Designing a minibinder against GMP synthase subunit A

Let us begin with a phenylalanine. It sat on a loop of our target, GMP synthase subunit A from Thermoprotei, and in the starting model, side chains from two helices of a 64-residue minibinder gathered around it.

The target sequence: MAIIGVVNFGGQYNHLIKRRLEDMGFTARLINSIEPLNVITRELDCLIISGGSWNIPGDLPRLGNAPRYVLEFPGPVLGICLGHQLMAYEYGGVLTNNRPEFGGVRVTIDDEDTILRGVDKEFTAWESHNVSVEREPAGFTVLAHSGTVRVQAMANERIRRYGVQFHPEVKHTQFGDVILRNFAELCR

The starting binder: DMEFKSKEGKEFNKEFMKFLKKNSTEKEIKEIFDKMLELDLEGKLTDEELEKFYKQFKKYLANR

That phenylalanine was target F102. The binder's second helix met it with I29, K30 and F33, and ran on past target S128, W126, Y13 and Q12 toward K171. The binder's third helix added F57 and L61 against F102, and Y54 against its neighbor G103.

All structures here were computed, and so was every verdict on whether binding rose, fell or held; nothing was measured. In each trial, a script made one or more replacements in the parent, meaning the best design so far, and only a predicted improvement was carried forward.

Trial 1. We start with F57R, in the third helix, where the phenylalanine had rested against target F102. The modeled complex suggested that F57R greatly loosened binding relative to the parent. The binder could no longer be placed reliably on the target. Presumably a charged, flexible arginine was a poor substitute for one aromatic ring meeting another.

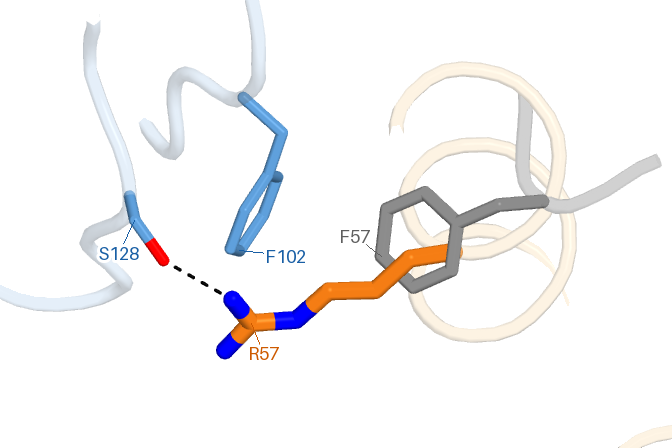
F57R near target F102 and S128, with the old side chain in gray, the new one in orange and target residues in blue. In every panel, a dashed line is a polar contact in that particular model; the text goes by what most predictions agree on, which may be fewer bonds.

Trial 2. E38M replaced a second-helix glutamate that lay against target Q12 and hydrogen-bonded to it. Against the parent, predicted binding was stronger, and E38M was kept. The methionine gave up the hydrogen bond but touched target Q12, Y13 and L16, so a pliable nonpolar chain seemed to suit this partly hydrophobic patch. Elsewhere, binder E26 gained a hydrogen bond to target N97, and binder Y54 one to the backbone of target F102.

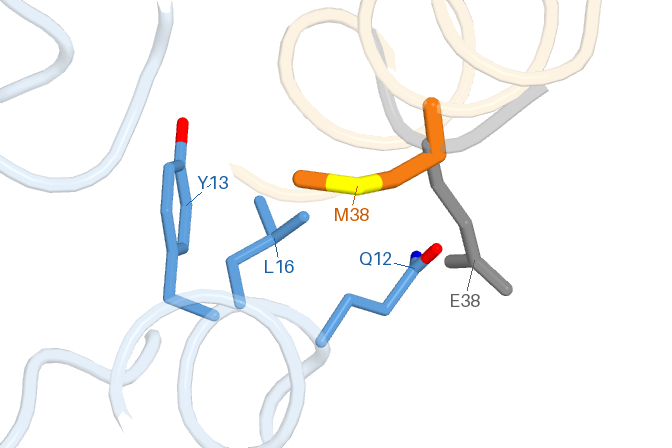
E38M beside target Q12, Y13 and L16.

Trial 3. K27Q/M38Y changed that new methionine, along with a second-helix lysine that leaned on target S53 and W54. By the prediction, the pair probably made no difference to binding. Q27 retained only S53, while Y38 touched target Q12 and Y13, bonded to the Q12 backbone and lost L16. Gains and losses may have canceled.

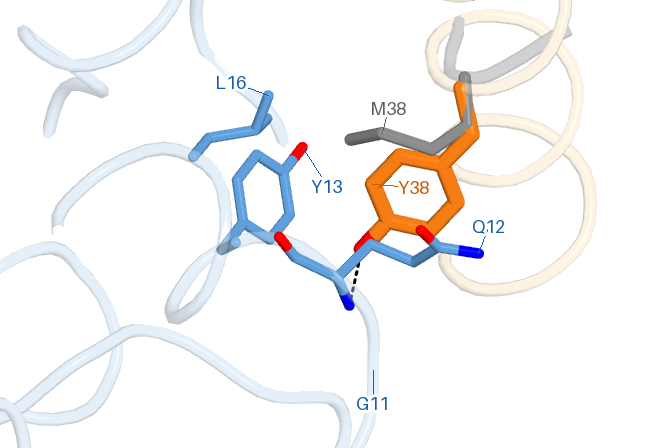
M38Y with target G11, Q12, Y13 and L16.

Trial 4. Y54M/K58F replaced two third-helix residues that both hydrogen-bonded to the backbone of target F102, with the tyrosine also touching target G103. The model suggested binding much like the parent's. M54 now lay against target W126 and F58 against F102, so nonpolar contact may have made up for the missing bonds.

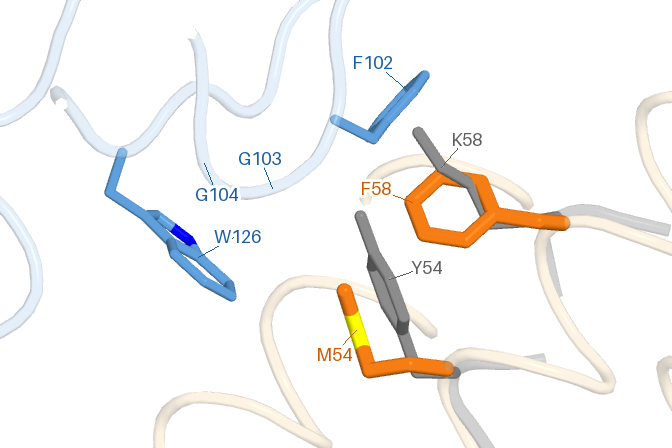
Y54M/K58F with target F102, G103, G104 and W126.

Trial 5. F57V put a small branched side chain in place of the ring that met target F102. Compared with the parent, computed binding was weaker. Valine found no lasting contact with the target, and binder E26 and K58 lost their hydrogen bonds to target N97 and F102, respectively. Being nonpolar was apparently not enough without the ring's reach.

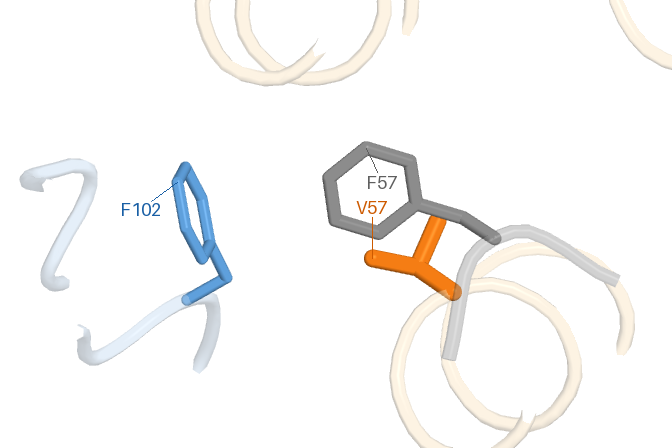
F57V opposite target F102.

Trial 6. L61Y, one turn farther along the third helix, replaced another neighbor of target F102. It probably left binding unchanged, according to the model. The tyrosine touched both P100 and F102 of the target, and binder L37 reached target H172. But binder I29 slipped off F102 and binder E26 lost its bond to target N97, which may have evened the exchange.

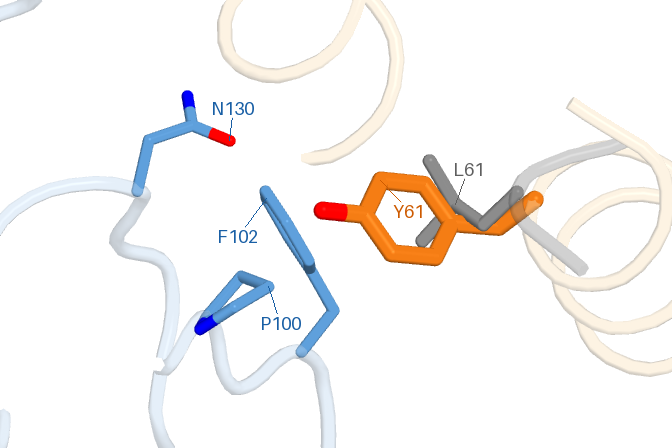
L61Y near target P100, F102 and N130.

Trial 7. F33Y added a hydroxyl to a second-helix ring nestled among target F102, G103, W126 and S128. The modeled complex pointed to looser binding than the parent's. Notice that the tyrosine kept most of that packing and even made hydrogen bonds to W126 and the G103 backbone. Burying a hydroxyl means stripping away its water, and these bonds perhaps did not repay the cost.

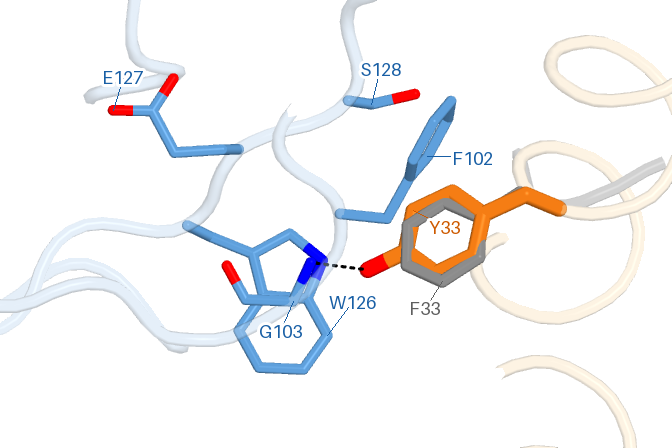
F33Y among target F102, G103, W126 and S128.

Trial 8. D34L replaced the next residue, an aspartate that touched target Y13 and hydrogen-bonded to both Y13 and S128. Predicted binding, versus the parent, was far weaker. No dependable arrangement of the complex emerged. Leucine has a similar branched shape but no side-chain oxygens, so it likely left two target hydroxyls without their partner.

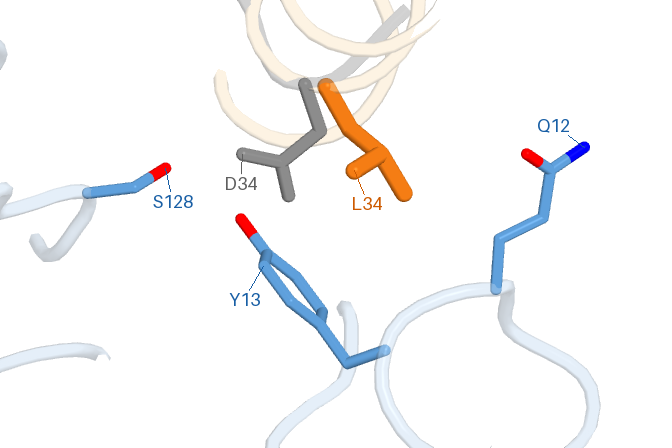
D34L with target Q12, Y13 and S128.

Trial 9. K30E/E31G changed two second-helix residues that touched target S53. The lysine also hydrogen-bonded to the side chain and backbone of target S128, and the glutamate to S53. The calculation indicated that the pair probably impaired binding. E30 turned to target F102, H129 and N130, bonding to the last, while G31 only grazed target Q12. The lost bonds, or glycine's tendency to weaken a helix, could have been responsible; the two replacements were not tested apart.

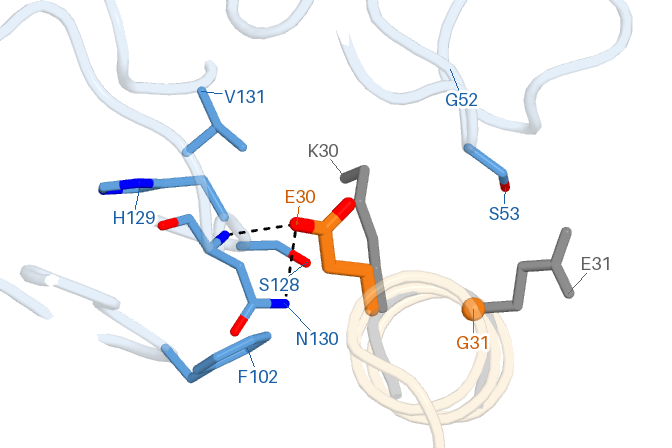
K30E/E31G near target S53, F102, S128, H129 and N130.

Trial 10. E26N replaced a second-helix glutamate that hydrogen-bonded to target N97, rested on target N130 and bonded to N130 through its own backbone. The model suggested a much looser hold than the parent's. It gave no trustworthy placement of the binder, and the contacts did not explain so large a loss.

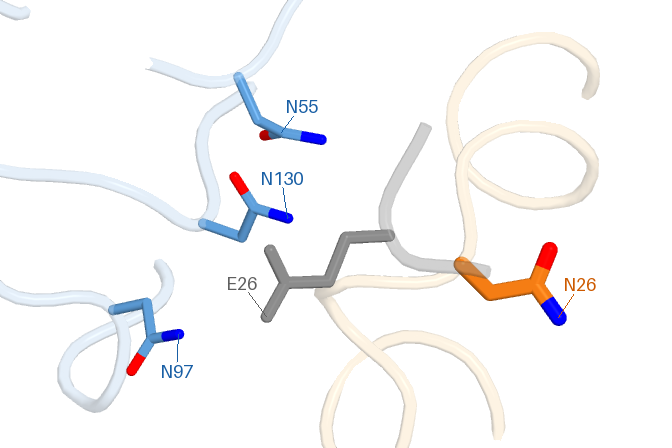
E26N with target N55, N97 and N130.

Trial 11. F57L offered target F102 a leucine in place of the binder's ring. Set against the parent, expected binding was weaker. Like valine, leucine made no consistent target contact, and binder K58 again lost its bond to the F102 backbone. This position seemed to depend on phenylalanine's length and flat face.

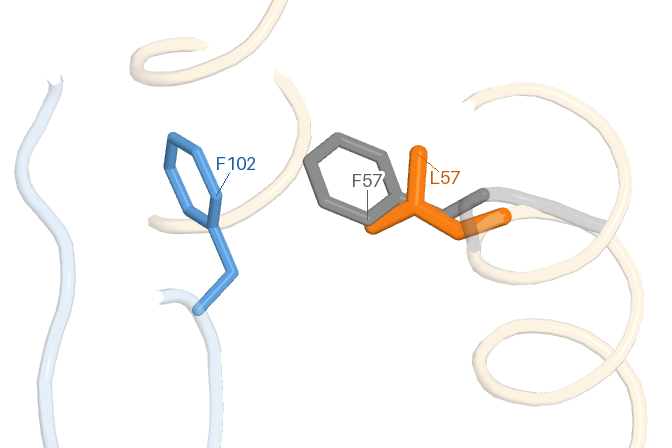
F57L opposite target F102.

Trial 12. K27E/L61F reversed the charge of the lysine beside target S53 and W54, and enlarged the leucine on target F102. In the prediction, this probably had no effect on binding. E27 merely brushed target S53 and N130, while F61 covered P100 and F102, and several nearby contacts shifted. Both positions looked tolerant, though opposing effects were possible.

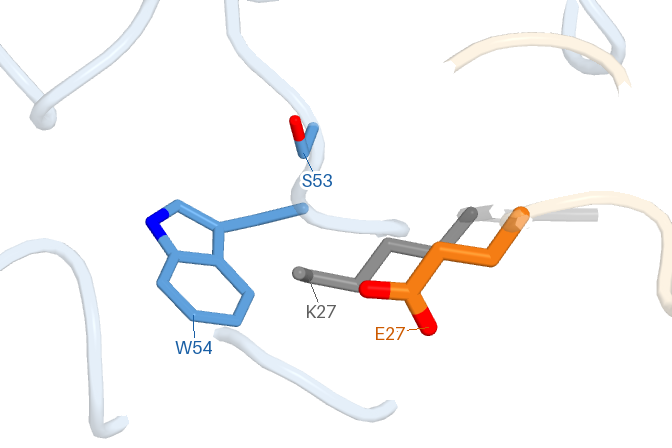
K27E beside target S53 and W54.

Trial 13. F33L/F57Y altered both binder phenylalanines on target F102, the first of which also touched target G103, W126 and S128. The modeled complex suggested that the pair loosened binding drastically. The binder found no convincing position. Removing one ring and adding a hydroxyl to the other may have disrupted the aromatic cluster, but neither replacement could be blamed alone.

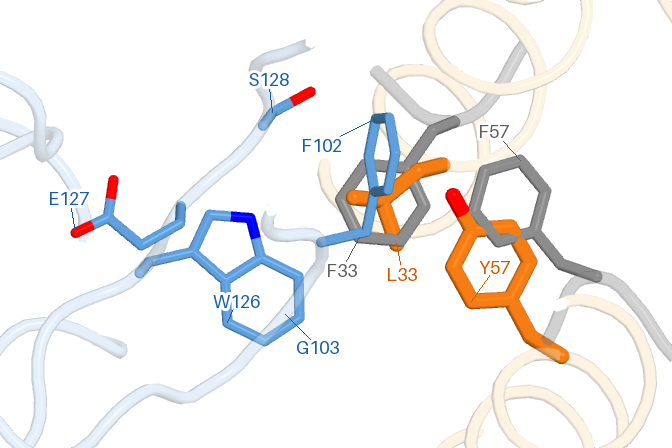
F33L/F57Y with target F102, G103, W126 and S128.

Trial 14. E26A/K27Q removed the glutamate that engaged target N97 and N130, and the lysine on target S53 and W54. Versus the parent, predicted binding was equivalent. A26 still touched N130 and bonded to it through its own backbone, Q27 kept S53, and binder K30 regained target F102. So the N97 bond appeared dispensable, which made the asparagine result in trial 10 more puzzling.

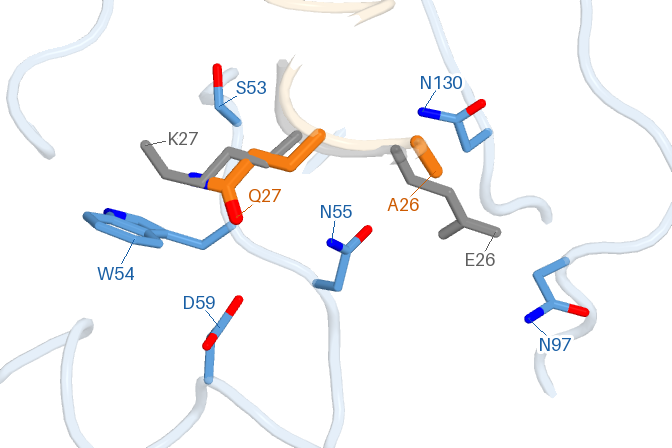
E26A/K27Q near target S53, W54, N97 and N130.

Trial 15. D34Q/F57W replaced the aspartate bonded to target Y13 and S128, and the phenylalanine against target F102. As computed, the pair probably impaired binding severely. There was no reliable complex to inspect. Both new side chains were larger and may not have fitted, and glutamine also lacked the charge, but their shares of the loss were unknown.

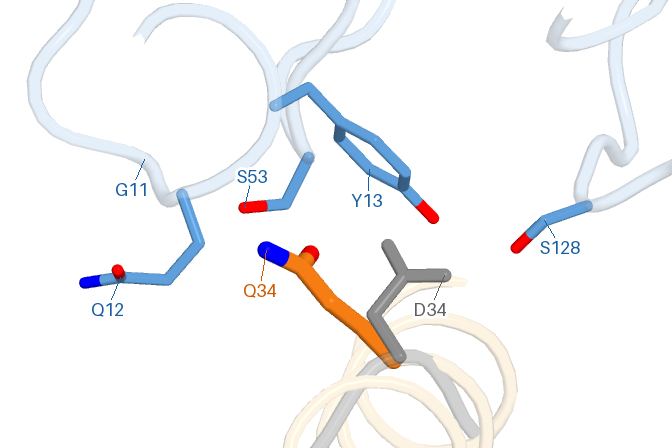
D34Q with target Q12, Y13, S53 and S128.

Trial 16. E26D/I29V trimmed one carbon from each of two second-helix residues, the glutamate at target N97 and N130 and the isoleucine on target F102. The model suggested tighter binding, and this design became the parent. D26 kept the N130 contacts without the N97 bond, and V29 still touched F102. Shorter side chains may have seated the helix more comfortably, but the contacts neither explained the gain nor singled out one replacement.

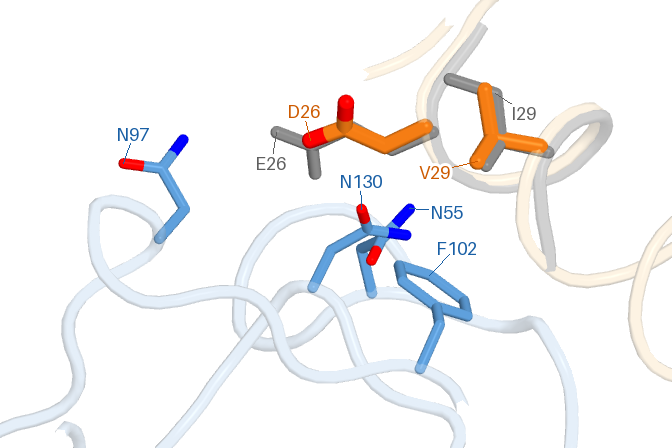
E26D/I29V with target N55, N97, F102 and N130.

Trial 17. K30F replaced the lysine that now lay along target G52, S53 and F102 and hydrogen-bonded to target S128. Against the parent, modeled binding was much weaker. The ring touched target S53, F102, S128 and H129, yet could form neither bond to S128, and binder K27 and E31 lost their packing against S53, though K27 gained a hydrogen bond there. Nonpolar bulk apparently could not stand in for lysine's amino group.

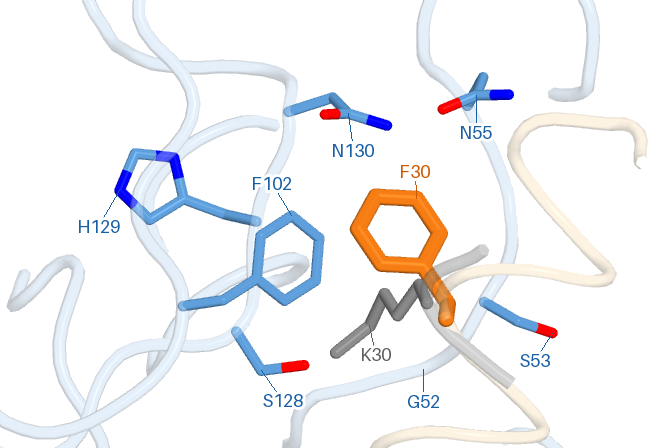
K30F among target S53, F102, S128 and H129.

Trial 18. L37T replaced a second-helix leucine lying against target Y13 and W126. By the prediction, it probably improved binding, and it was kept. Threonine held both contacts and added a hydrogen bond to W126, so a small side chain with a methyl and a hydroxyl seemed to suit these partly polar rings. Nearby, binder D34 and the backbone of binder K35 engaged target Q12, and binder D40 hydrogen-bonded to target H172.

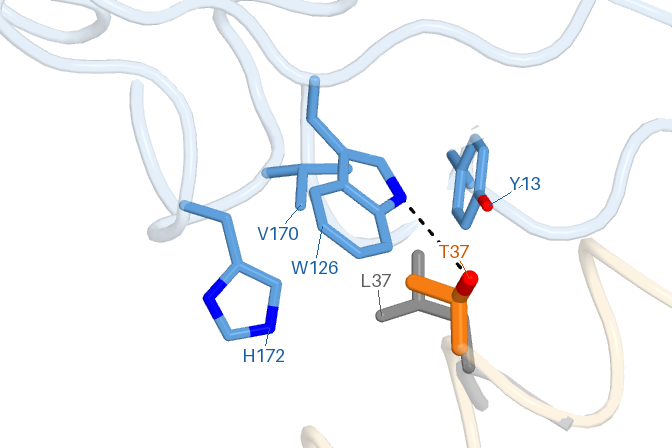
L37T beside target Y13, W126, V170 and H172.

That last parent was the best design overall. It carried E26D/I29V/L37T/E38M, all in the second helix, and was predicted to bind far better than the starting binder, with a confidently modeled interface.

The final binder: DMEFKSKEGKEFNKEFMKFLKKNSTDKEVKEIFDKMTMLDLEGKLTDEELEKFYKQFKKYLANR

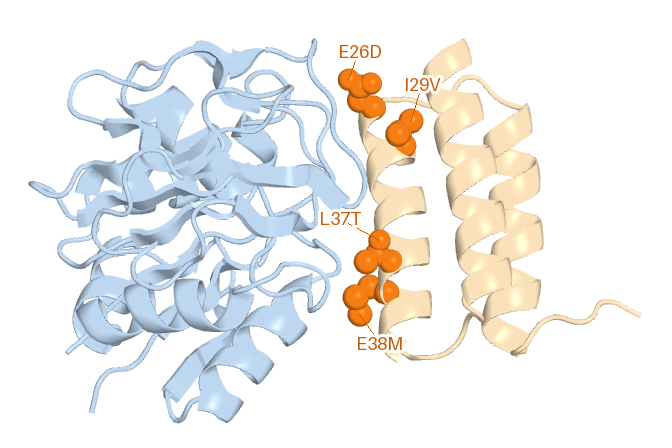
The whole final complex, with the target in pale blue, the binder in pale orange and side chains that differ from the start as orange spheres.

So what did this target want from a binder? The predictions favored phenylalanines at binder positions 33 and 57 around target F102, next to a polar anchor in which binder K30 bonded to target S128 and binder D34 to target Y13 and S128. Farther along the second helix, they favored a small hydrogen-bonding threonine at 37, against target W126, and a flexible nonpolar methionine at 38, reaching target Y13 and L16. The shorter aspartate and valine at 26 and 29 were favored as a pair, while binder positions 27, 54, 58 and 61 tolerated the combinations tried.

The same predictions argued against smaller or charged side chains at binder position 57, a tyrosine at 33, an asparagine at 26, and nonpolar replacements at 30 or 34. Above all, they favored leaving the aromatic cluster and the polar anchor intact and refining the residues on either side.